A binder for this site faced a problem of mixed chemistry: it had to cover methionine, isoleucine, proline and tryptophan side chains while accommodating the charges and exposed backbone among them. The target was a DUF2288 domain-containing protein from Gammaproteobacteria.

The target sequence was: MNDTAAELRARLNAETGPISWPELERHFARGVVVHVAPELDLVEVAARMVEDDRDSISAWMDAGQLGPATDAQARDWQTRRPDFWAVVAAPWVVIQEKSAG

The starting design was a 92-residue helical minibinder: SAKEFLKKLLKELREAVKNGASAKEIREIIKKAMEKEGLSEEDFLEVLNEVANGEELDEDFEEEFEELLELLAEYSPKFFIYVEYRKQKRRQ

Predicted complex (target, then binder):
Amino acid sequence: MNDTAAELRARLNAETGPISWPELERHFARGVVVHVAPELDLVEVAARMVEDDRDSISAWMDAGQLGPATDAQARDWQTRRPDFWAVVAAPWVVIQEKSAG
Amino acid sequence: SAKEFLKKLLKELREAVKNGASAKEIREIIKKAMEKEGLSEEDFLEVLNEVANGEELDEDFEEEFEELLELLAEYSPKFFIYVEYRKQKRRQ
Repeated sequence: MNDTAAELRARLNAETGPISWPELERHFARGVVVHVAPELDLVEVAARMVEDDRDSISAWMDAGQLGPATDAQARDWQTRRPDFWAVVAAPWVVIQEKSAG
Repeated sequence: SAKEFLKKLLKELREAVKNGASAKEIREIIKKAMEKEGLSEEDFLEVLNEVANGEELDEDFEEEFEELLELLAEYSPKFFIYVEYRKQKRRQ
């Protein structure tokens, strides 16, 4: 069944949940973590990945707003232990740091 | 084998590109190849990693593997992300 654009985003939003660094670390070790900058909408990014929108994904990566998590980021996360939102756009675990309170 | 599967996929993609296949048609070829082997997208990523990190990536196959990655990246944002991951990992 093909979802409308709105249905896809609603499903991804419902599937978005919290993840802690210890759990995220195992996904990082497998090389499947994609980090999303705070100014982007996590669910929208995941939706565009599912929609095969290469132009949007490429533009965000070129701007440094989206990309595979780096070793430097992982070291930073291990020190700071932030909270994350995560959603799967297979094969990727797409994450964004939660806003600080 | 992982190498033989990827060589077959590359051959199919080359023919499709040569014959003017649309981006959607190329993505369908990739999808059907995975389905035929019973591979999820996660499984396919593992196949790419096994070849990239294993001894199967010998001199004879290396150019073909890089060509395959470029085709995958061109037609799939999910595999475009993988190619960038591979580049950044090789720099580390």

Nothing here was measured, and every structure and binding effect was a computational prediction. At the start, the binder's fifth helix made most of the contacts, while its third helix rested against target Ala90 and Pro91.

The first mutant had methionine in place of Phe80, and computed binding went up. On the fifth helix, both side chains lay against target Arg54, Ser58 and Met61, so the flexible methionine may simply have fitted that helical surface better. Although binder Arg27 lost its salt bridge to target Asp52, this became the current lead.

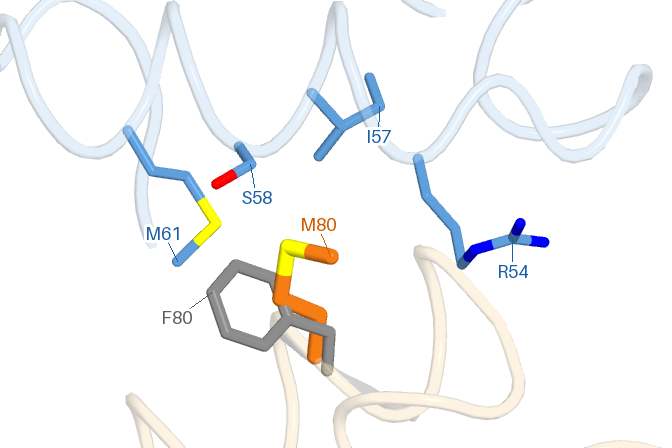
Methionine (orange) in place of Phe80 (gray), with target Arg54, Ile57, Ser58 and Met61 in blue. In every panel, a dashed line is a polar contact in that particular model; the description keeps to bonds found in a majority of the models.

Proline in place of Arg27, with aspartate in place of Glu74, was predicted to weaken binding. Asp74, on the fourth helix, gained a salt bridge and a backbone hydrogen bond to target Arg54, which the glutamate had only grazed. Pro27 removed a positive charge near that same arginine. These contacts did not explain the loss, though proline may have strained the second helix. Neither change was kept.

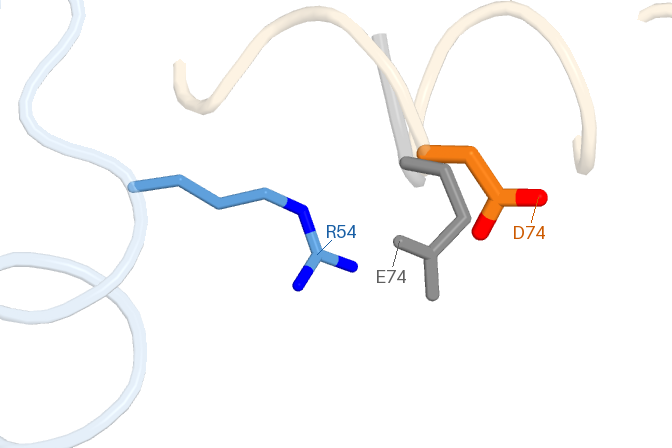
Aspartate in place of Glu74, beside target Arg54.

Arginine in place of Lys78 and phenylalanine in place of Ile81 left computed binding about level. The ring traded target Pro68 for Met61, Leu66 and Gly67. The arginine kept lysine's hydrogen bonds to target Ala90 and Trp92 but lost its packing there. Perhaps the effects cancelled, and the current lead stood.

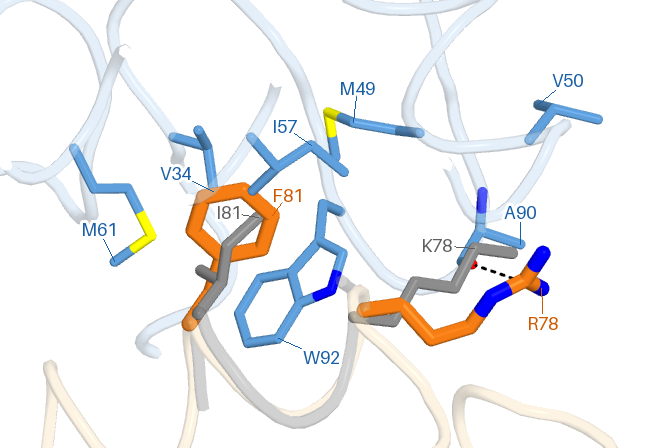
Arginine in place of Lys78 and phenylalanine in place of Ile81, with target Met49, Ile57, Met61, Ala90 and Trp92.

Phenylalanine in place of Ile81, now with glutamine in place of Tyr85, was computed to be favorable. The ring again spread across the hydrophobic patch around target Val34, Met49 and Ile57. Where tyrosine had leaned on target Gly31, glutamine hydrogen-bonded to its backbone, still touching target Pro68. Binder Arg27 also regained its salt bridge. Either change could have contributed, and both were carried forward.

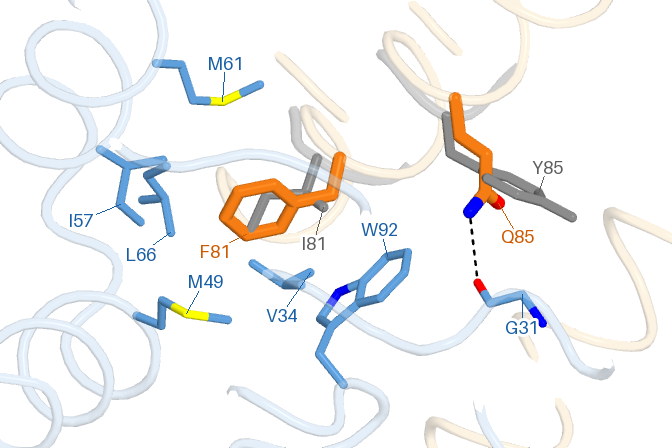
Phenylalanine in place of Ile81 and glutamine in place of Tyr85, with target Gly31, Val34, Met49, Met61 and Trp92.

Glutamine in place of the binder's Asn49 was predicted to be harmless, but no improvement. The longer amide reached from the third helix to the backbone of target Arg30, where asparagine had made no lasting contact. Meanwhile, binder Glu74 lost a salt bridge to target Arg54, possibly offsetting the new hydrogen bond. The change was set aside.

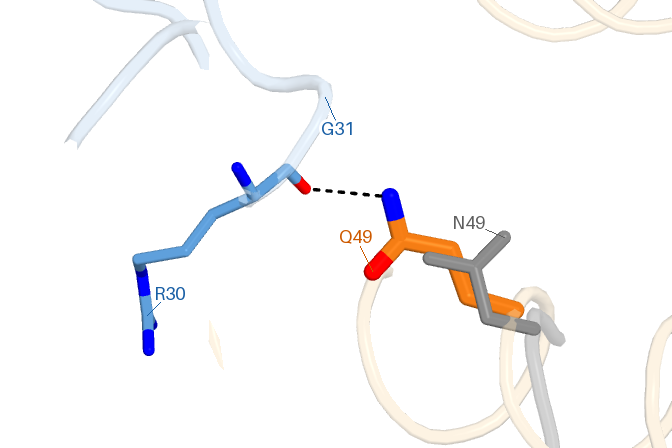
Glutamine in place of Asn49, near target Arg30 and Gly31.

With methionine in place of Gln88, computed binding went down sharply. Near the end of the fifth helix, glutamine had only brushed target Thr70, whereas methionine packed against both Pro68 and Thr70. The added contact offered no explanation for so large a loss, and Gln88 stayed.

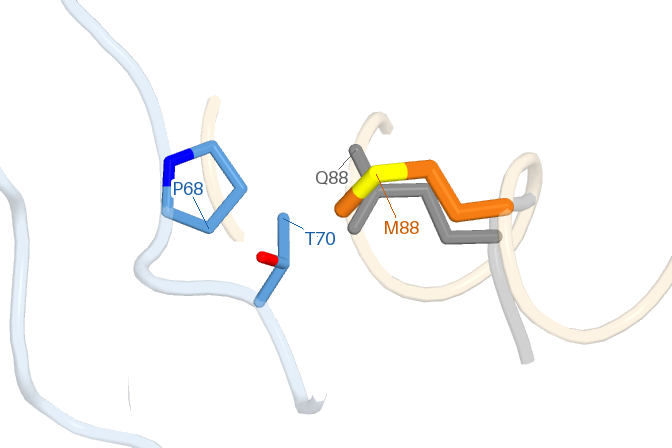
Methionine in place of Gln88, beside target Pro68 and Thr70.

The next mutant combined alanine in place of Glu37, glutamine in place of Asn49, methionine in place of Ser76 and tyrosine in place of Phe79. It was predicted to strengthen binding and became the current lead. Gln49 again hydrogen-bonded to the backbone of target Arg30, and binder Phe81 picked up target Pro68. Before and after, binder positions 37 and 79 had no persistent contact, and loop position 76 only skimmed target Asp52. No single change could be credited, especially as Gln49 alone had been neutral.

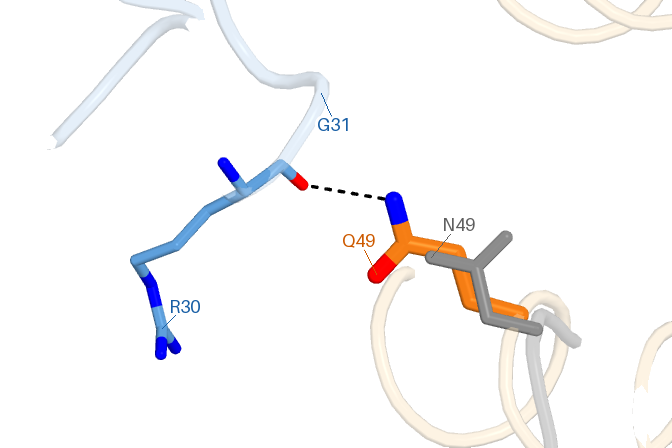
Glutamine in place of Asn49, with target Arg30 and Gly31.

Isoleucine in place of Tyr82 was computed to be unfavorable and was dropped. Both residues touched target Trp92, but a flat aromatic ring probably suited the indole better than a branched chain did. Binder Glu41 also lost contact with target Ala90.

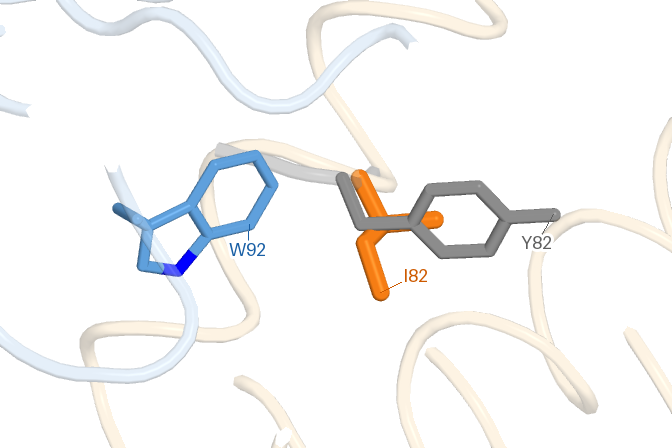
Isoleucine in place of Tyr82, beside target Trp92.

Glutamate in place of Phe81, with valine in place of Glu84, was predicted to be very harmful. Phe81 had occupied the center of the hydrophobic patch, and Glu84 had lain against target Met61 and Pro68. The mutant could not be placed reliably, so its contacts were unknown, though the cost of burying a charge at position 81 was a plausible cause. The pair was discarded.

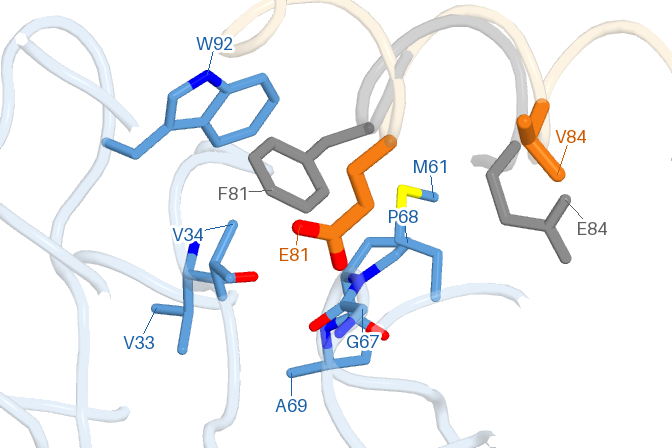
Glutamate in place of Phe81 and valine in place of Glu84, overlaid on the earlier pose with target Val34, Met61, Pro68 and Trp92.

Aspartate in place of Glu46 and serine in place of Phe81 sent computed binding steeply down. Glu46, on the third helix, had formed a salt bridge with target Arg30, and a small polar serine seemed a poor substitute for the ring on the hydrophobic patch. With no trustworthy bound arrangement, that remained an inference. The current lead was unchanged.

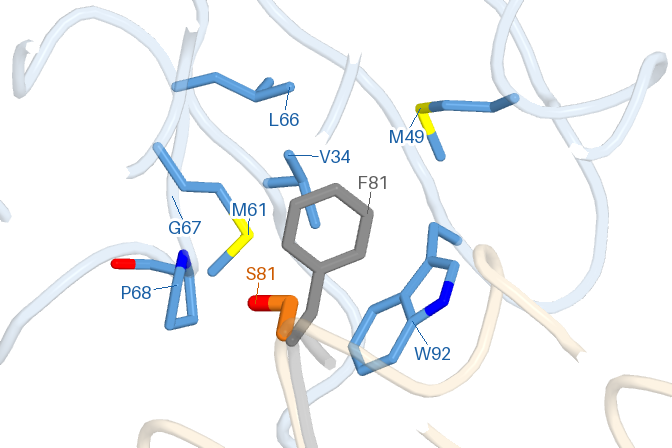
Serine in place of Phe81, overlaid on the earlier pose with target Val34, Met49, Met61 and Trp92.

Tyrosine in place of Glu74 and tryptophan in place of Met80 were predicted to weaken binding greatly. Tyrosine merely rested on target Arg54, giving up a salt bridge and a backbone hydrogen bond. The bulky tryptophan kept target Ser58 and Met61 but lost Arg54. Both changes thus appeared to loosen the hold on one arginine, and neither was retained.

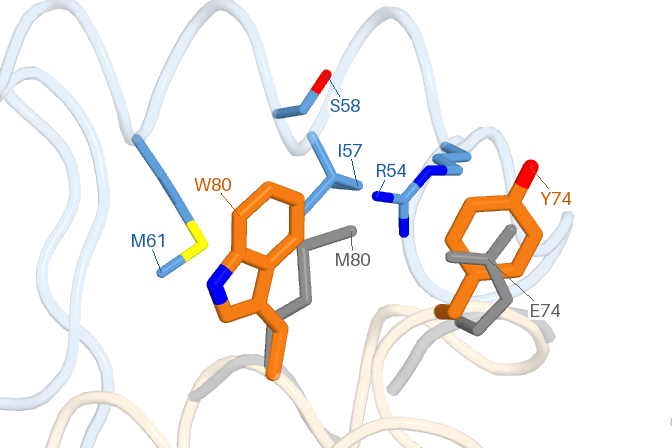
Tyrosine in place of Glu74 and tryptophan in place of Met80, with target Arg54, Ile57, Ser58 and Met61.

Another mutant carried tryptophan in place of Lys31, isoleucine in place of both Glu41 and Glu84, and aspartate in place of Glu46. It was computed to be strongly unfavorable and went no further. The lysine had grazed target Asp52, while the glutamates had met target Ala90, Pro91, Met61, Pro68 and Arg30. No dependable complex emerged, so the loss could not be traced to any one change.

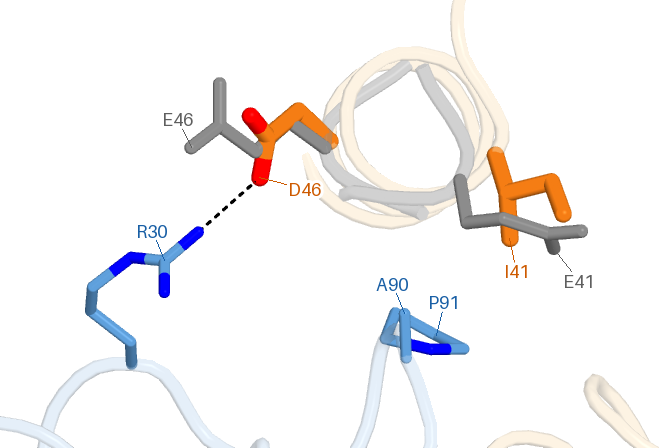
Isoleucine in place of Glu41 and aspartate in place of Glu46, with target Arg30, Ala90 and Pro91.

With aspartate in place of Glu42, lysine in place of Glu46, valine in place of Phe81 and methionine in place of Gln85, computed binding went down. Asp42 scarcely reached target Pro91, and Lys46 gave up the salt bridge to target Arg30. Valine lost target Met49, Ile57, Leu66 and Gly67, while Met85 exchanged the hydrogen bond to target Gly31 for packing. These losses may have outweighed a new salt bridge from binder Lys78 to target Asp52. The current lead stayed.

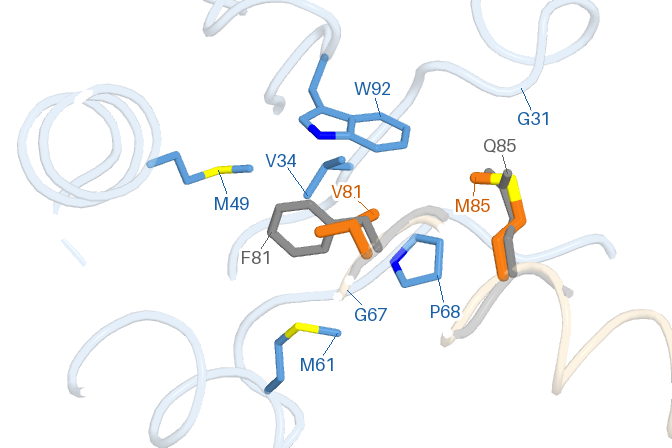
Valine in place of Phe81 and methionine in place of Gln85, with target Gly31, Val34, Met61, Pro68 and Trp92.

Arginine in place of Met80 was predicted to be harmful. It added a hydrogen bond to target Ser58 and a salt bridge to target Asp62, but lost methionine's packing against target Arg54, and binder Phe81 slipped off target Pro68. The new polar bonds may not have repaid the lost packing and the cost of stripping water from a charge. Methionine remained.

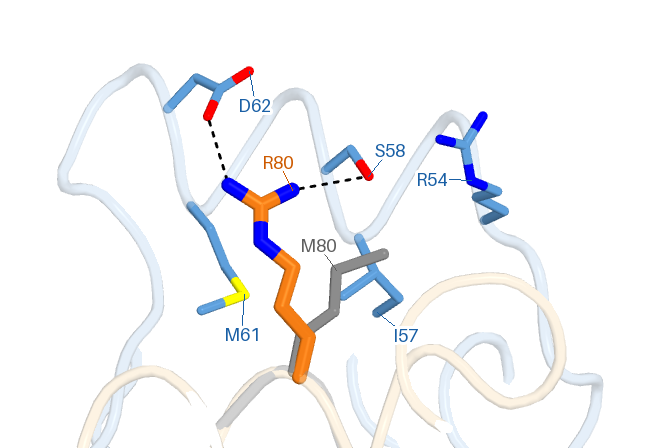
Arginine in place of Met80, with target Arg54, Ser58, Met61 and Asp62.

Alanine in place of Gln88 made little difference to computed binding and was not adopted. Glutamine's glancing contacts with target Pro68 and Thr70 disappeared, which suggested that they had contributed little.

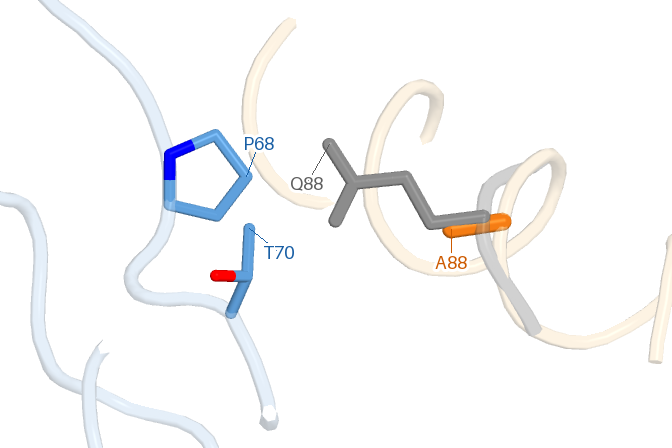
Alanine in place of Gln88, near target Pro68 and Thr70.

Phenylalanine in place of Tyr82, with arginine in place of Gln88, was predicted to be helpful. Phenylalanine kept an aromatic ring against target Trp92, and arginine turned a marginal contact into a hydrogen bond with the backbone of target Pro68. Binder Glu46 and Glu74 lost their salt bridges, so those were apparently dispensable here. The two changes were not tested separately and entered the current lead together.

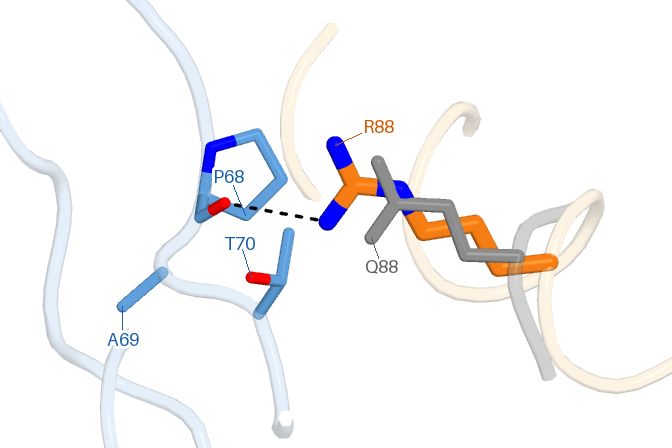
Arginine in place of Gln88, with target Pro68, Ala69 and Thr70.

Leucine in place of Glu41 and valine in place of Phe81 were computed to be roughly neutral. Leucine covered target Ala90 and Pro91 as glutamate had. Valine touched less than the ring but held target Val34, Met61, Pro68 and Trp92. Leucine's greater hydrophobicity, or the restored salt bridge from binder Glu74 to target Arg54, may have compensated. Neither change was taken up.

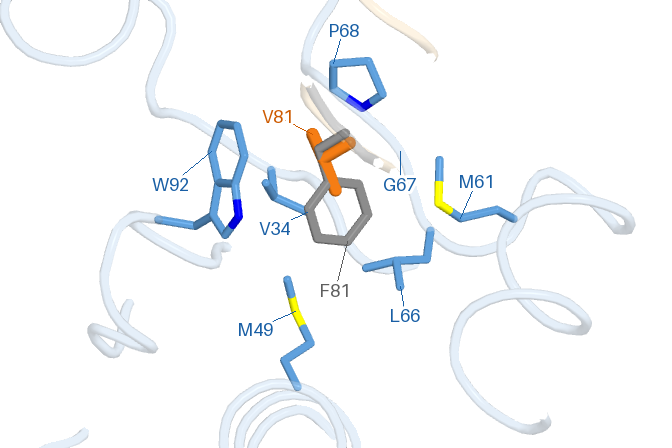
Valine in place of Phe81, with target Val34, Met49, Met61, Pro68 and Trp92.

The best design overall was therefore the one carrying Ala37, Gln49, Met76, Tyr79, Met80, Phe81, Phe82, Gln85 and Arg88. It was predicted to bind far better than the start, with a confidently modelled interface.

Its sequence was: SAKEFLKKLLKELREAVKNGASAKEIREIIKKAMEKAGLSEEDFLEVLQEVANGEELDEDFEEEFEELLELLAEYMPKYMFFVEQRKRKRRQ

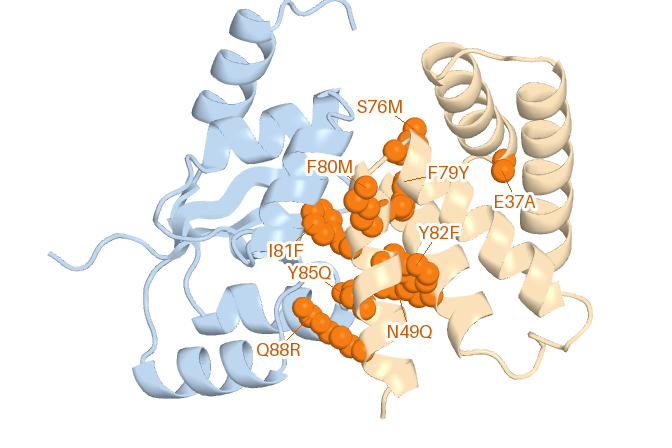
The final complex, with the target pale blue, the binder pale orange and the side chains that differ from the start as orange spheres.

What did this target want from a binder? The predictions favored a helix with a hydrophobic center: flexible Met80 against target Arg54, Ser58 and Met61, Phe81 across the patch around target Val34, Met49 and Ile57, and an aromatic residue at binder position 82 against target Trp92. Smaller hydrophobic residues at position 81 were tolerated in some combinations. Binder Pro77, Lys78 and the third helix supplied the neighboring packing.

Around that center, the favored designs had long polar side chains hydrogen-bonded to the target's backbone: binder Gln49, Lys78, Gln85 and Arg88 reached target Arg30, Ala90, Gly31 and Pro68, respectively. The predictions argued against arginine at binder position 80, isoleucine at 82 and methionine at 88. On the evidence of combined changes only, they also disfavored glutamate or serine at 81 and tryptophan at 80. An added contact or salt bridge was not, by itself, a sign of stronger predicted binding.